Designing a minibinder for an HTH iclR-type domain-containing protein

Target sequence: MRKDKVQNLVKIVKCLKQSEEGWLWIREIARRTKLHHKTVSRLINTHLSMFVDIQKFEPFNVQMVRIKPGTDINGIFRFLSVMEKIGSEKK

Starting binder: MTPFERRIDRMSESILAIDGSERMFRMFRQFKKTALRKGLSEPATVAALRAIKRQVRIDKERREGGHHQ

Predicted starting complex, target first:
């Protein structure tokens, strides 16, 4: 995994961690991380899906995201660190 | 009525003024119910609605600004 993608994933996880127990709208995550909302949606769905809950909240059908309750946050950061290492060593 | 409920009511009235649609007003109140049912904290619910309101205002301004020349 490229280093800049890992950096963006770390930003998203930190944003969700600061939200505590609460759901955040994809566009709000994008605003806080200074990423495009489509990039945030893609990164969450492709690389963080095992760590997060994603639901559409009626009536606006906005995609809301939270870290799954009981998730080891440090475990997420360790996972991303390993992904970065693999990407930098991959031949 | 709680301070949270008063804040949501004010936001609902504010969106009606921006959008001019009673439907949007009802959608704001419905979102509050949905969020609380799903376990969203009160501060997080306010933050989500504030973000949605901001996006509605941005989209409305784009439509109006885009119609000139």
């Amino acid at each position: 995994m490229r280093k800049d993608k890992v950096q963006n994933l770390v930003k998203i996880v930190k944003c969700l961690k600061q939200s505590e127990e609460g759901w955040l709208w994809i566009r709000e995550i994008a605003r806080r991380t200074k990423l495009h909302h489509k990039t945030v949606s893609r990164l969450i769905n492709t690389h963080l899906s095992m760590f997060v809950d994603i639901q559409k909240f009626e009536p606006f059908n906005v995609q809301m995201v939270r870290i799954k309750p009981g998730t080891d946050i440090n475990g997420i950061f360790r996972f991303l660190s390993v992904m970065e290492k693999i990407g930098s060593e991959k031949k | 009525m709680t301070p949270f409920e008063r804040r949501i009511d004010r936001m609902s009235e504010s969106i009606l003024a921006i959008d001019g649609s009673e439907r949007m007003f009802r959608m704001f109140r419905q979102f509050k119910k949905t969020a609380l049912r799903k376990g969203l904290s009160e501060p997080a619910t306010v933050a989500a609605l504030r973000a949605i309101k901001r996006q509605v205002r941005i989209d409305k301004e784009r439509r109006e600004g885009g119609h000139h020349q």

All structures and effects here are computed rather than measured, with each outcome drawn from a comparison of predicted interfaces.

1. The starting binder is our first reference, the design to beat. Its F31, in helix 2, rests against target F57, P59 and F60. Would you expect F31W to destabilise the complex? Result: No, predicted stability stays about the same, so the reference stands. W31 keeps F57 and F60 but loses P59. The binder shifts, and contacts gained by helix 3 may offset those lost by helix 2.

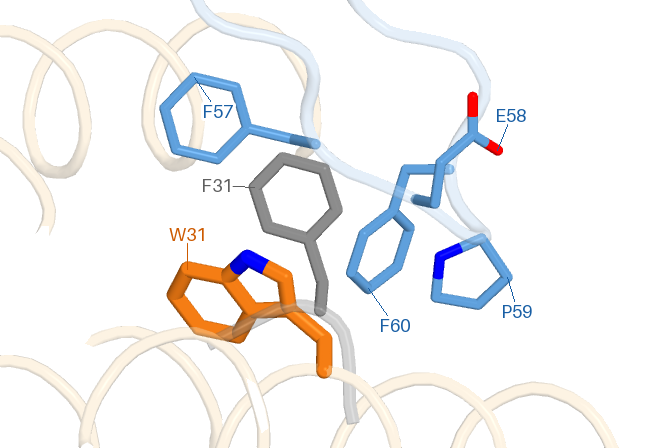
F31W near target F57, P59 and F60, with the old side chain gray, the new one orange and target residues blue. In every panel, a dashed line is a polar contact in that particular model; the description keeps to bonds found in a majority of the models.

2. Binder K38, in helix 2, hydrogen-bonds to target Q55 and touches F57. Does K38Y weaken or strengthen binding? Result: It greatly weakens predicted binding. The mutant cannot be placed reliably, perhaps because a rigid ring cannot reproduce lysine's flexible reach.

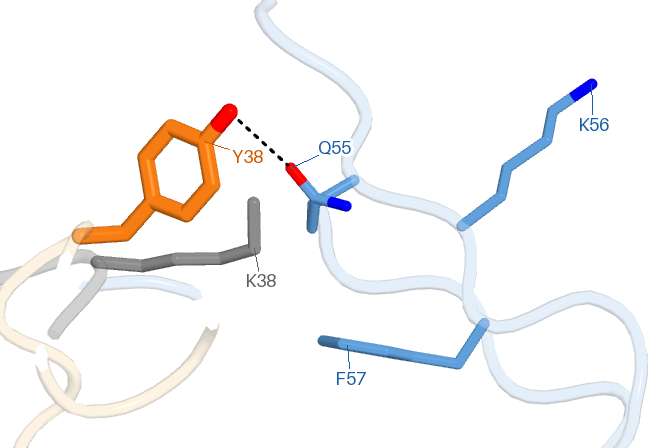
K38Y beside target Q55, K56 and F57.

3. Binder F28, also in helix 2, leans on target F60. Is the F28S mutant a stronger or weaker binder than the reference? Result: Much weaker, by prediction. No clear binding mode emerges, and small, polar serine probably leaves F60 uncovered.

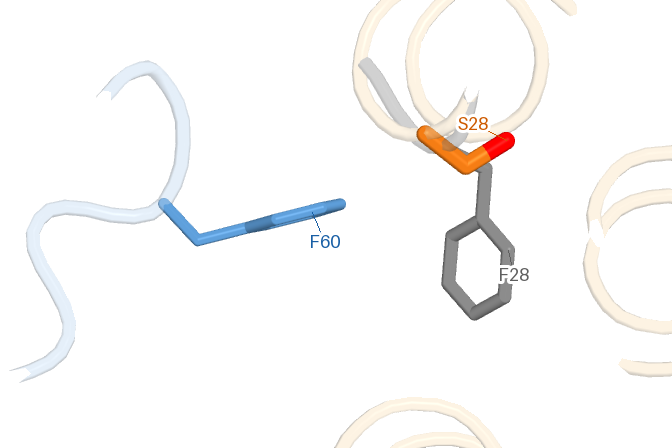
F28S next to target F60.

4. F28Y adds a hydroxyl to that same ring facing target F60. Would you expect it to destabilise the complex? Result: Yes, the complex is likely destabilised. Its arrangement becomes uncertain, possibly because the hydroxyl lacks room or a polar partner.

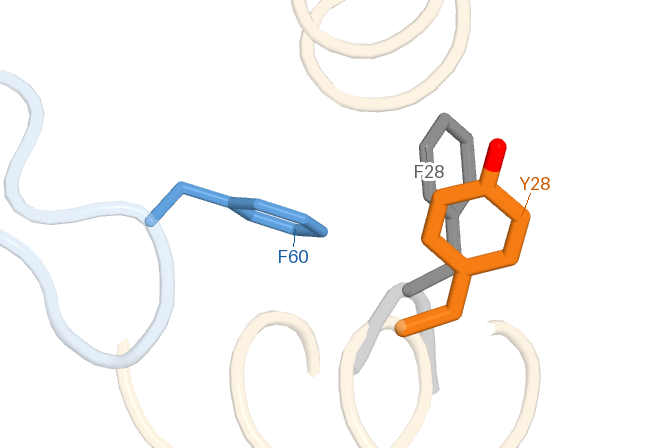
F28Y next to target F60.

5. In helix 3, binder I52 meets target W25, F60 and V62. Does I52L weaken or strengthen binding? Result: It weakens modelled binding. There is no dependable pose. Leucine is similarly hydrophobic, so isoleucine's shape may be what matters.

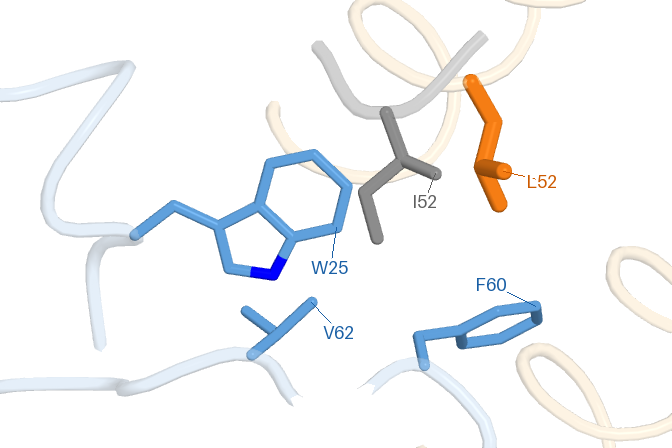
I52L among target W25, F60 and V62.

6. Binder Q30, in helix 2, lies against target P59. Is the Q30F mutant a stronger or weaker binder than the reference? Result: Stronger in the prediction, and it becomes the reference. F30 touches both E58 and P59, plausibly because a larger side chain covers this target loop better. The binder also shifts: its L40 reaches target Q55 and F57, and its S41 backbone hydrogen-bonds to that Q55. In exchange, binder F31 leaves P59, and binder T34 loses F57 and its hydrogen bond to the E58 backbone.

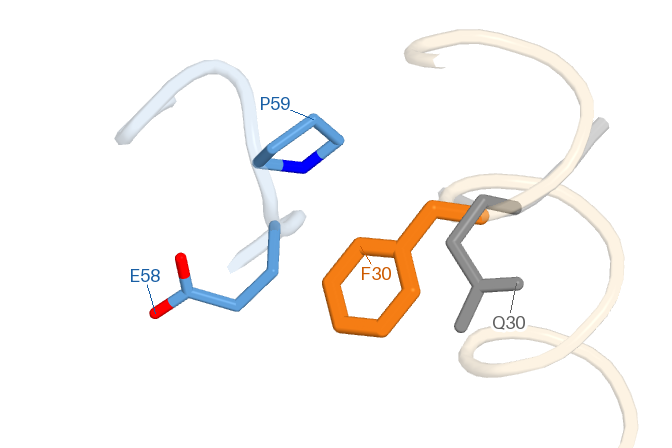
Q30F alongside target E58 and P59.

7. Binder A35, in helix 2, makes no consistent contact with the target. Would you expect A35V to destabilise the complex? Result: No, the complex is likely far more stable, and the change is carried forward. V35 reaches target F57, suggesting that its extra methyl groups fill a gap beside the ring.

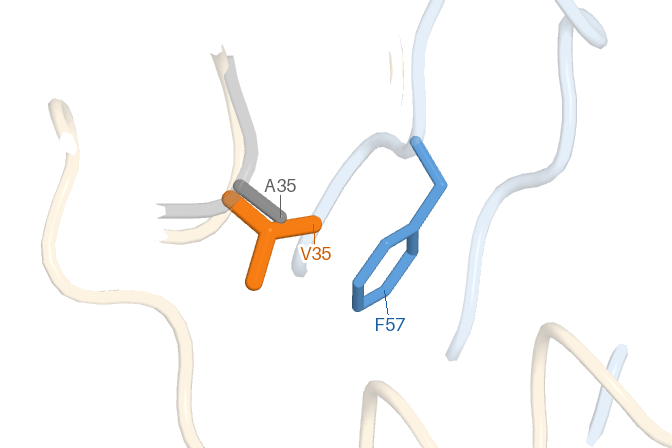
A35V near target F57.

8. In this reference, binder I52 sits against target F60. Does I52M weaken or strengthen binding? Result: It sharply weakens predicted binding. The binder's placement is now unclear. Long, flexible methionine may be a poor substitute for a compact side chain that branches near the backbone.

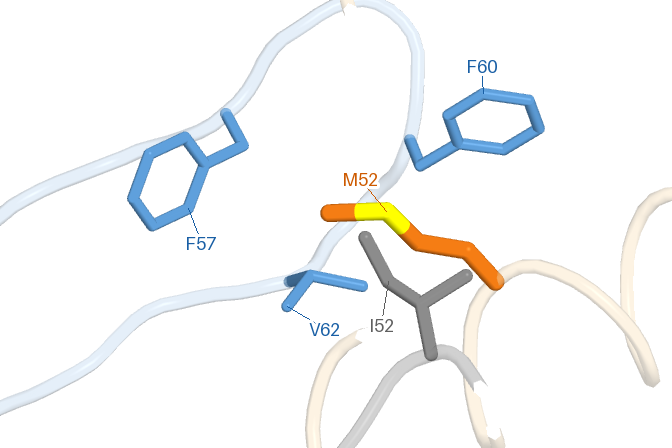
I52M with target F57, F60 and V62.

9. Binder F28 still contacts target F60. Is the F28L mutant a stronger or weaker binder than the reference? Result: It is computed to be much weaker. No trustworthy pose appears, which suggests that hydrophobicity alone cannot replace the flat phenyl ring.

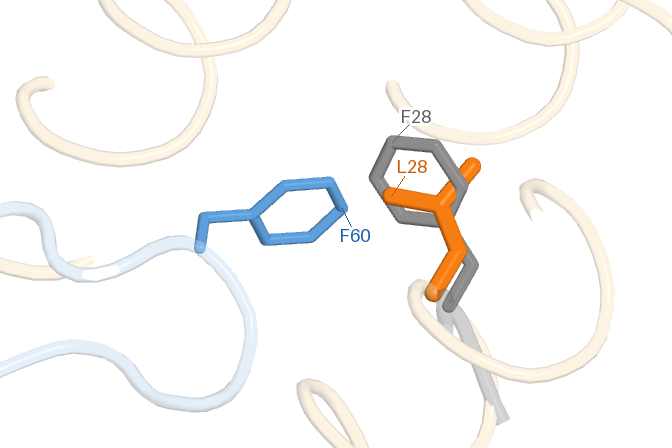
F28L beside target F60.

10. Binder A44, in helix 3, tucks against target W23 and F57. Would you expect A44W to destabilise the complex? Result: Yes, the predicted destabilisation is severe. The partners find no definite fit, probably because tryptophan is too bulky for the space beside these rings.

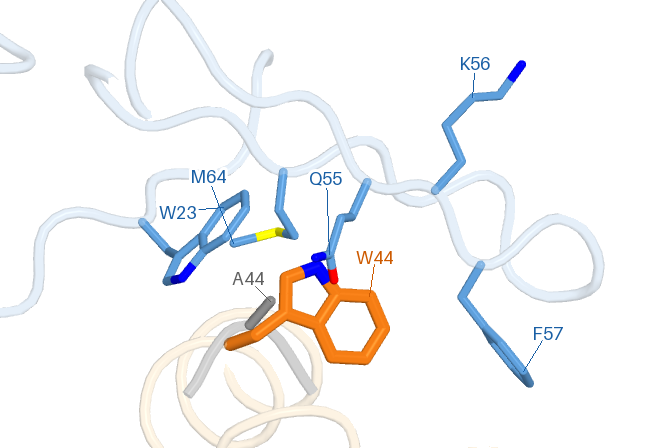
A44W among target W23, F57 and M64.

11. Further along helix 3, binder A51 touches target W25. Does A51S weaken or strengthen binding? Result: Computed binding weakens greatly. The pose is unresolved. Serine's hydroxyl may suit this nonpolar surface poorly, and serine also favors helices less than alanine does.

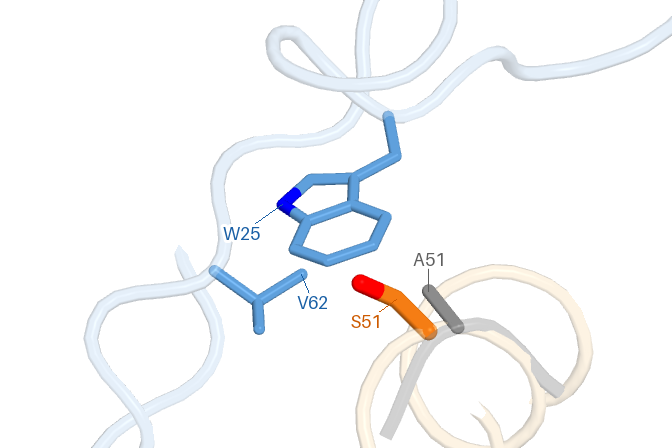
A51S near target W25 and V62.

12. A51F puts a ring on the same alanine facing target W25. Is this mutant a stronger or weaker binder than the reference? Result: Far weaker, as modelled. F51 contacts target W25, R27 and V62, so the contacts alone do not explain the loss. Its bulk might strain the surrounding fit.

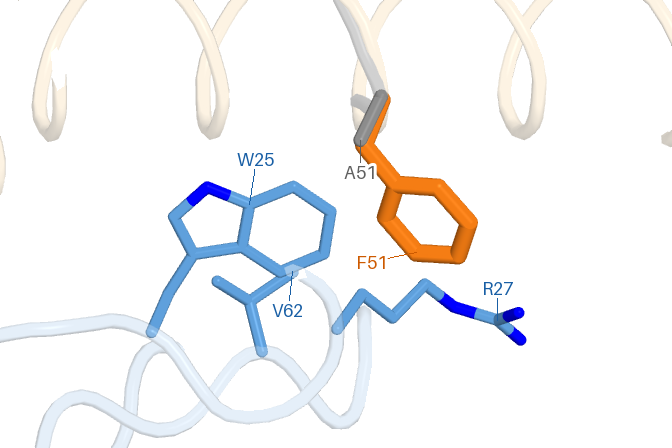
A51F with target W25, R27 and V62.

13. Binder A47, in helix 3, only grazes target W23 and M64. Would you expect A47Y to destabilise the complex? Result: Yes, the complex is likely much less stable. It has no well-defined arrangement, perhaps because tyrosine keeps the helix from approaching closely.

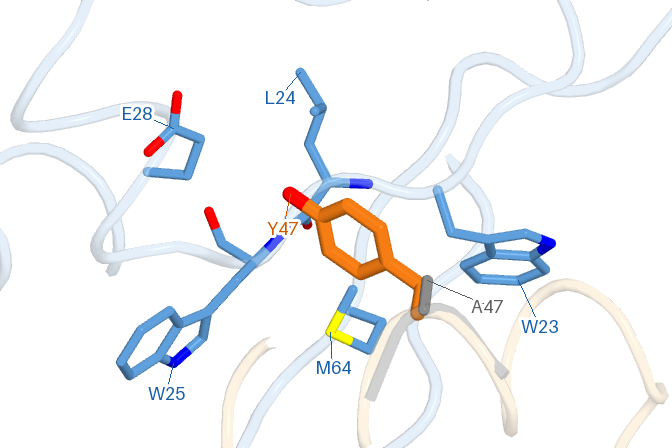
A47Y near target W23, W25 and M64.

14. Binder F31 now rests on target F57 and F60. With F30 and V35 in place, does F31W weaken or strengthen binding? Result: It drastically weakens predicted binding. No reliable pose remains, although this change was neutral in the starting binder. The shifted interface, with V35 nearby, may no longer have room for it.

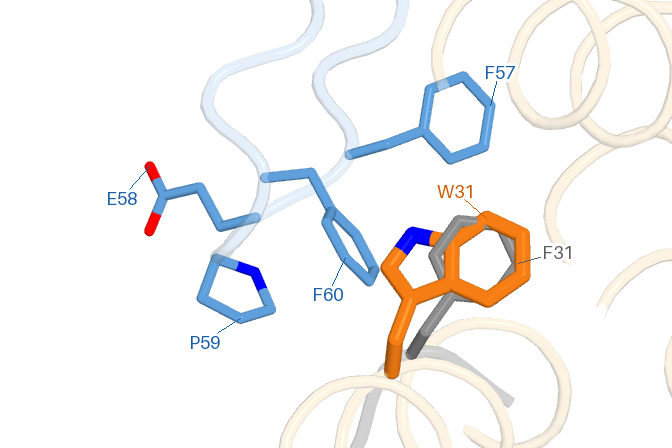
F31W beside target F57, P59 and F60.

15. Binder A51 remains against target W25. Is the A51V mutant a stronger or weaker binder than the reference? Result: It is predicted to be stronger and becomes the reference. V51 keeps W25 and adds target V62, so a modest hydrophobic branch seems to fit the space. Binder R54 also no longer sits close to target R31, which may ease repulsion between their positive charges.

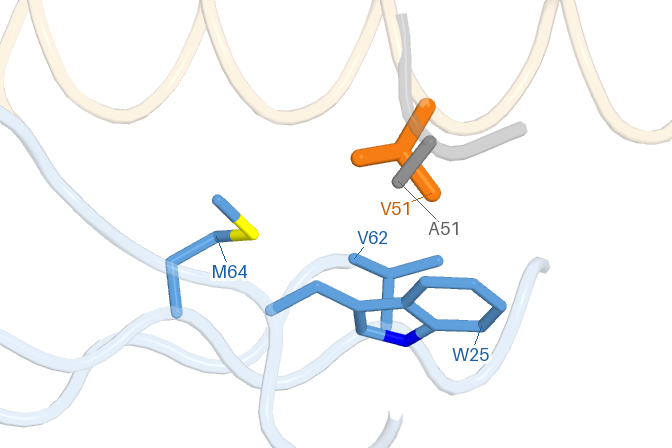
A51V among target W25, V62 and M64.

16. Binder S41, in the loop between helices 2 and 3, hydrogen-bonds through its backbone to target Q55. Would you expect S41Y to destabilise the complex? Result: Yes, a large loss of stability is predicted. The binder's position becomes doubtful. Tyrosine has the same backbone atoms, but its ring may disturb the loop that presents them.

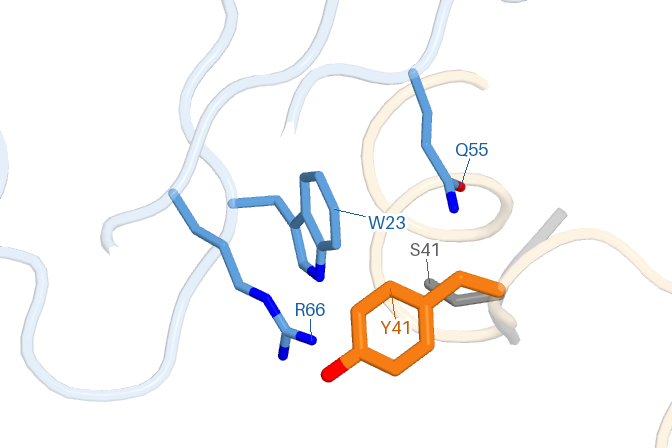
S41Y near target W23, Q55 and R66.

17. Early in helix 3, binder P43 brushes target W23. Does P43F weaken or strengthen binding? Result: Modelled binding is far weaker. No convincing pose forms. Proline may help shape the start of the helix, or phenylalanine may crowd the target.

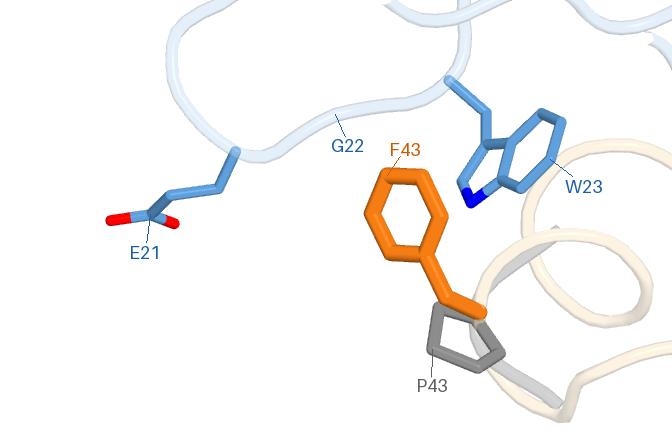
P43F beside target E21, G22 and W23.

18. Binder F30 lies across target E58 and P59. Is the F30R mutant a stronger or weaker binder than the reference? Result: Neither, it is predicted to be about on par, and F30 stays. R30 keeps P59 but, despite its charge, shows no salt bridge to E58. Its long side chain may cover the proline about as well as a ring does.

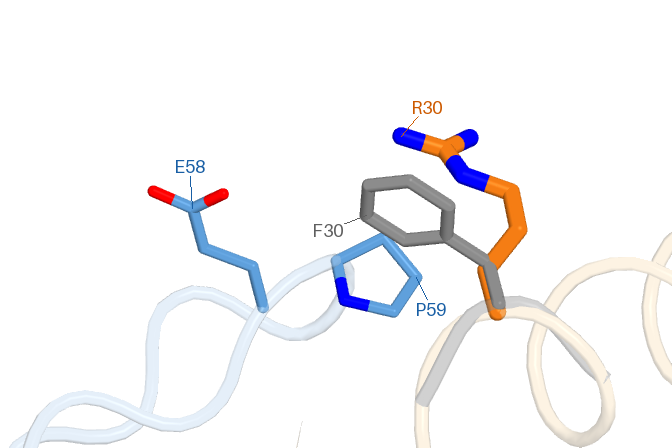
F30R alongside target E58 and P59.

The best design overall carries Q30F, A35V and A51V, and is predicted to bind far better than the start, with a confidently modelled interface.

Final binder: MTPFERRIDRMSESILAIDGSERMFRMFRFFKKTVLRKGLSEPATVAALRVIKRQVRIDKERREGGHHQ

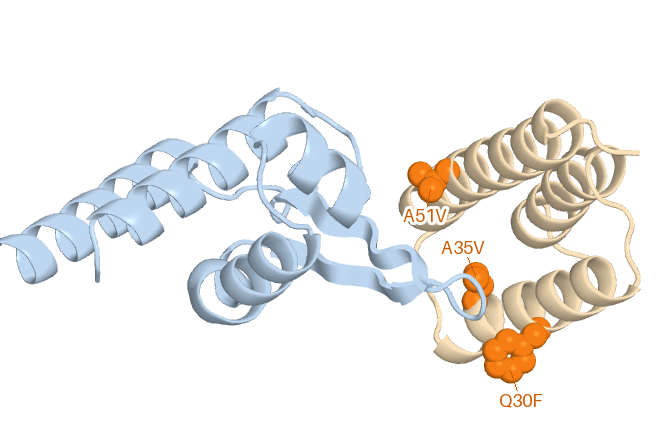
The final complex, with the target pale blue, the binder pale orange and the Q30F, A35V and A51V side chains as orange spheres.

What does this target want from a binder? The predictions favor closely fitted hydrophobic side chains around its aromatic rings. Target F57, on a strand, is surrounded by binder F31, V35, L40, A44, T45 and A48. Target F60, in the adjoining loop, is covered by binder M24, M27, F28, F31 and I52. Binder V51 spans target W25 and V62, and the binder's S41 backbone adds a hydrogen bond to target Q55.

Among the binder side chains tried, the predictions favor phenylalanine at 28 and, in the improved interface, at 31. They favor compact, branched residues elsewhere: valine at 35 and 51, and isoleucine at 52. Position 30 accepts phenylalanine or arginine. They disfavor large aromatics at 38, 41, 43, 44, 47 and 51, and serine at 28 or 51. Even mild changes such as F28Y and I52L cost predicted binding, so shape appears to count alongside hydrophobicity.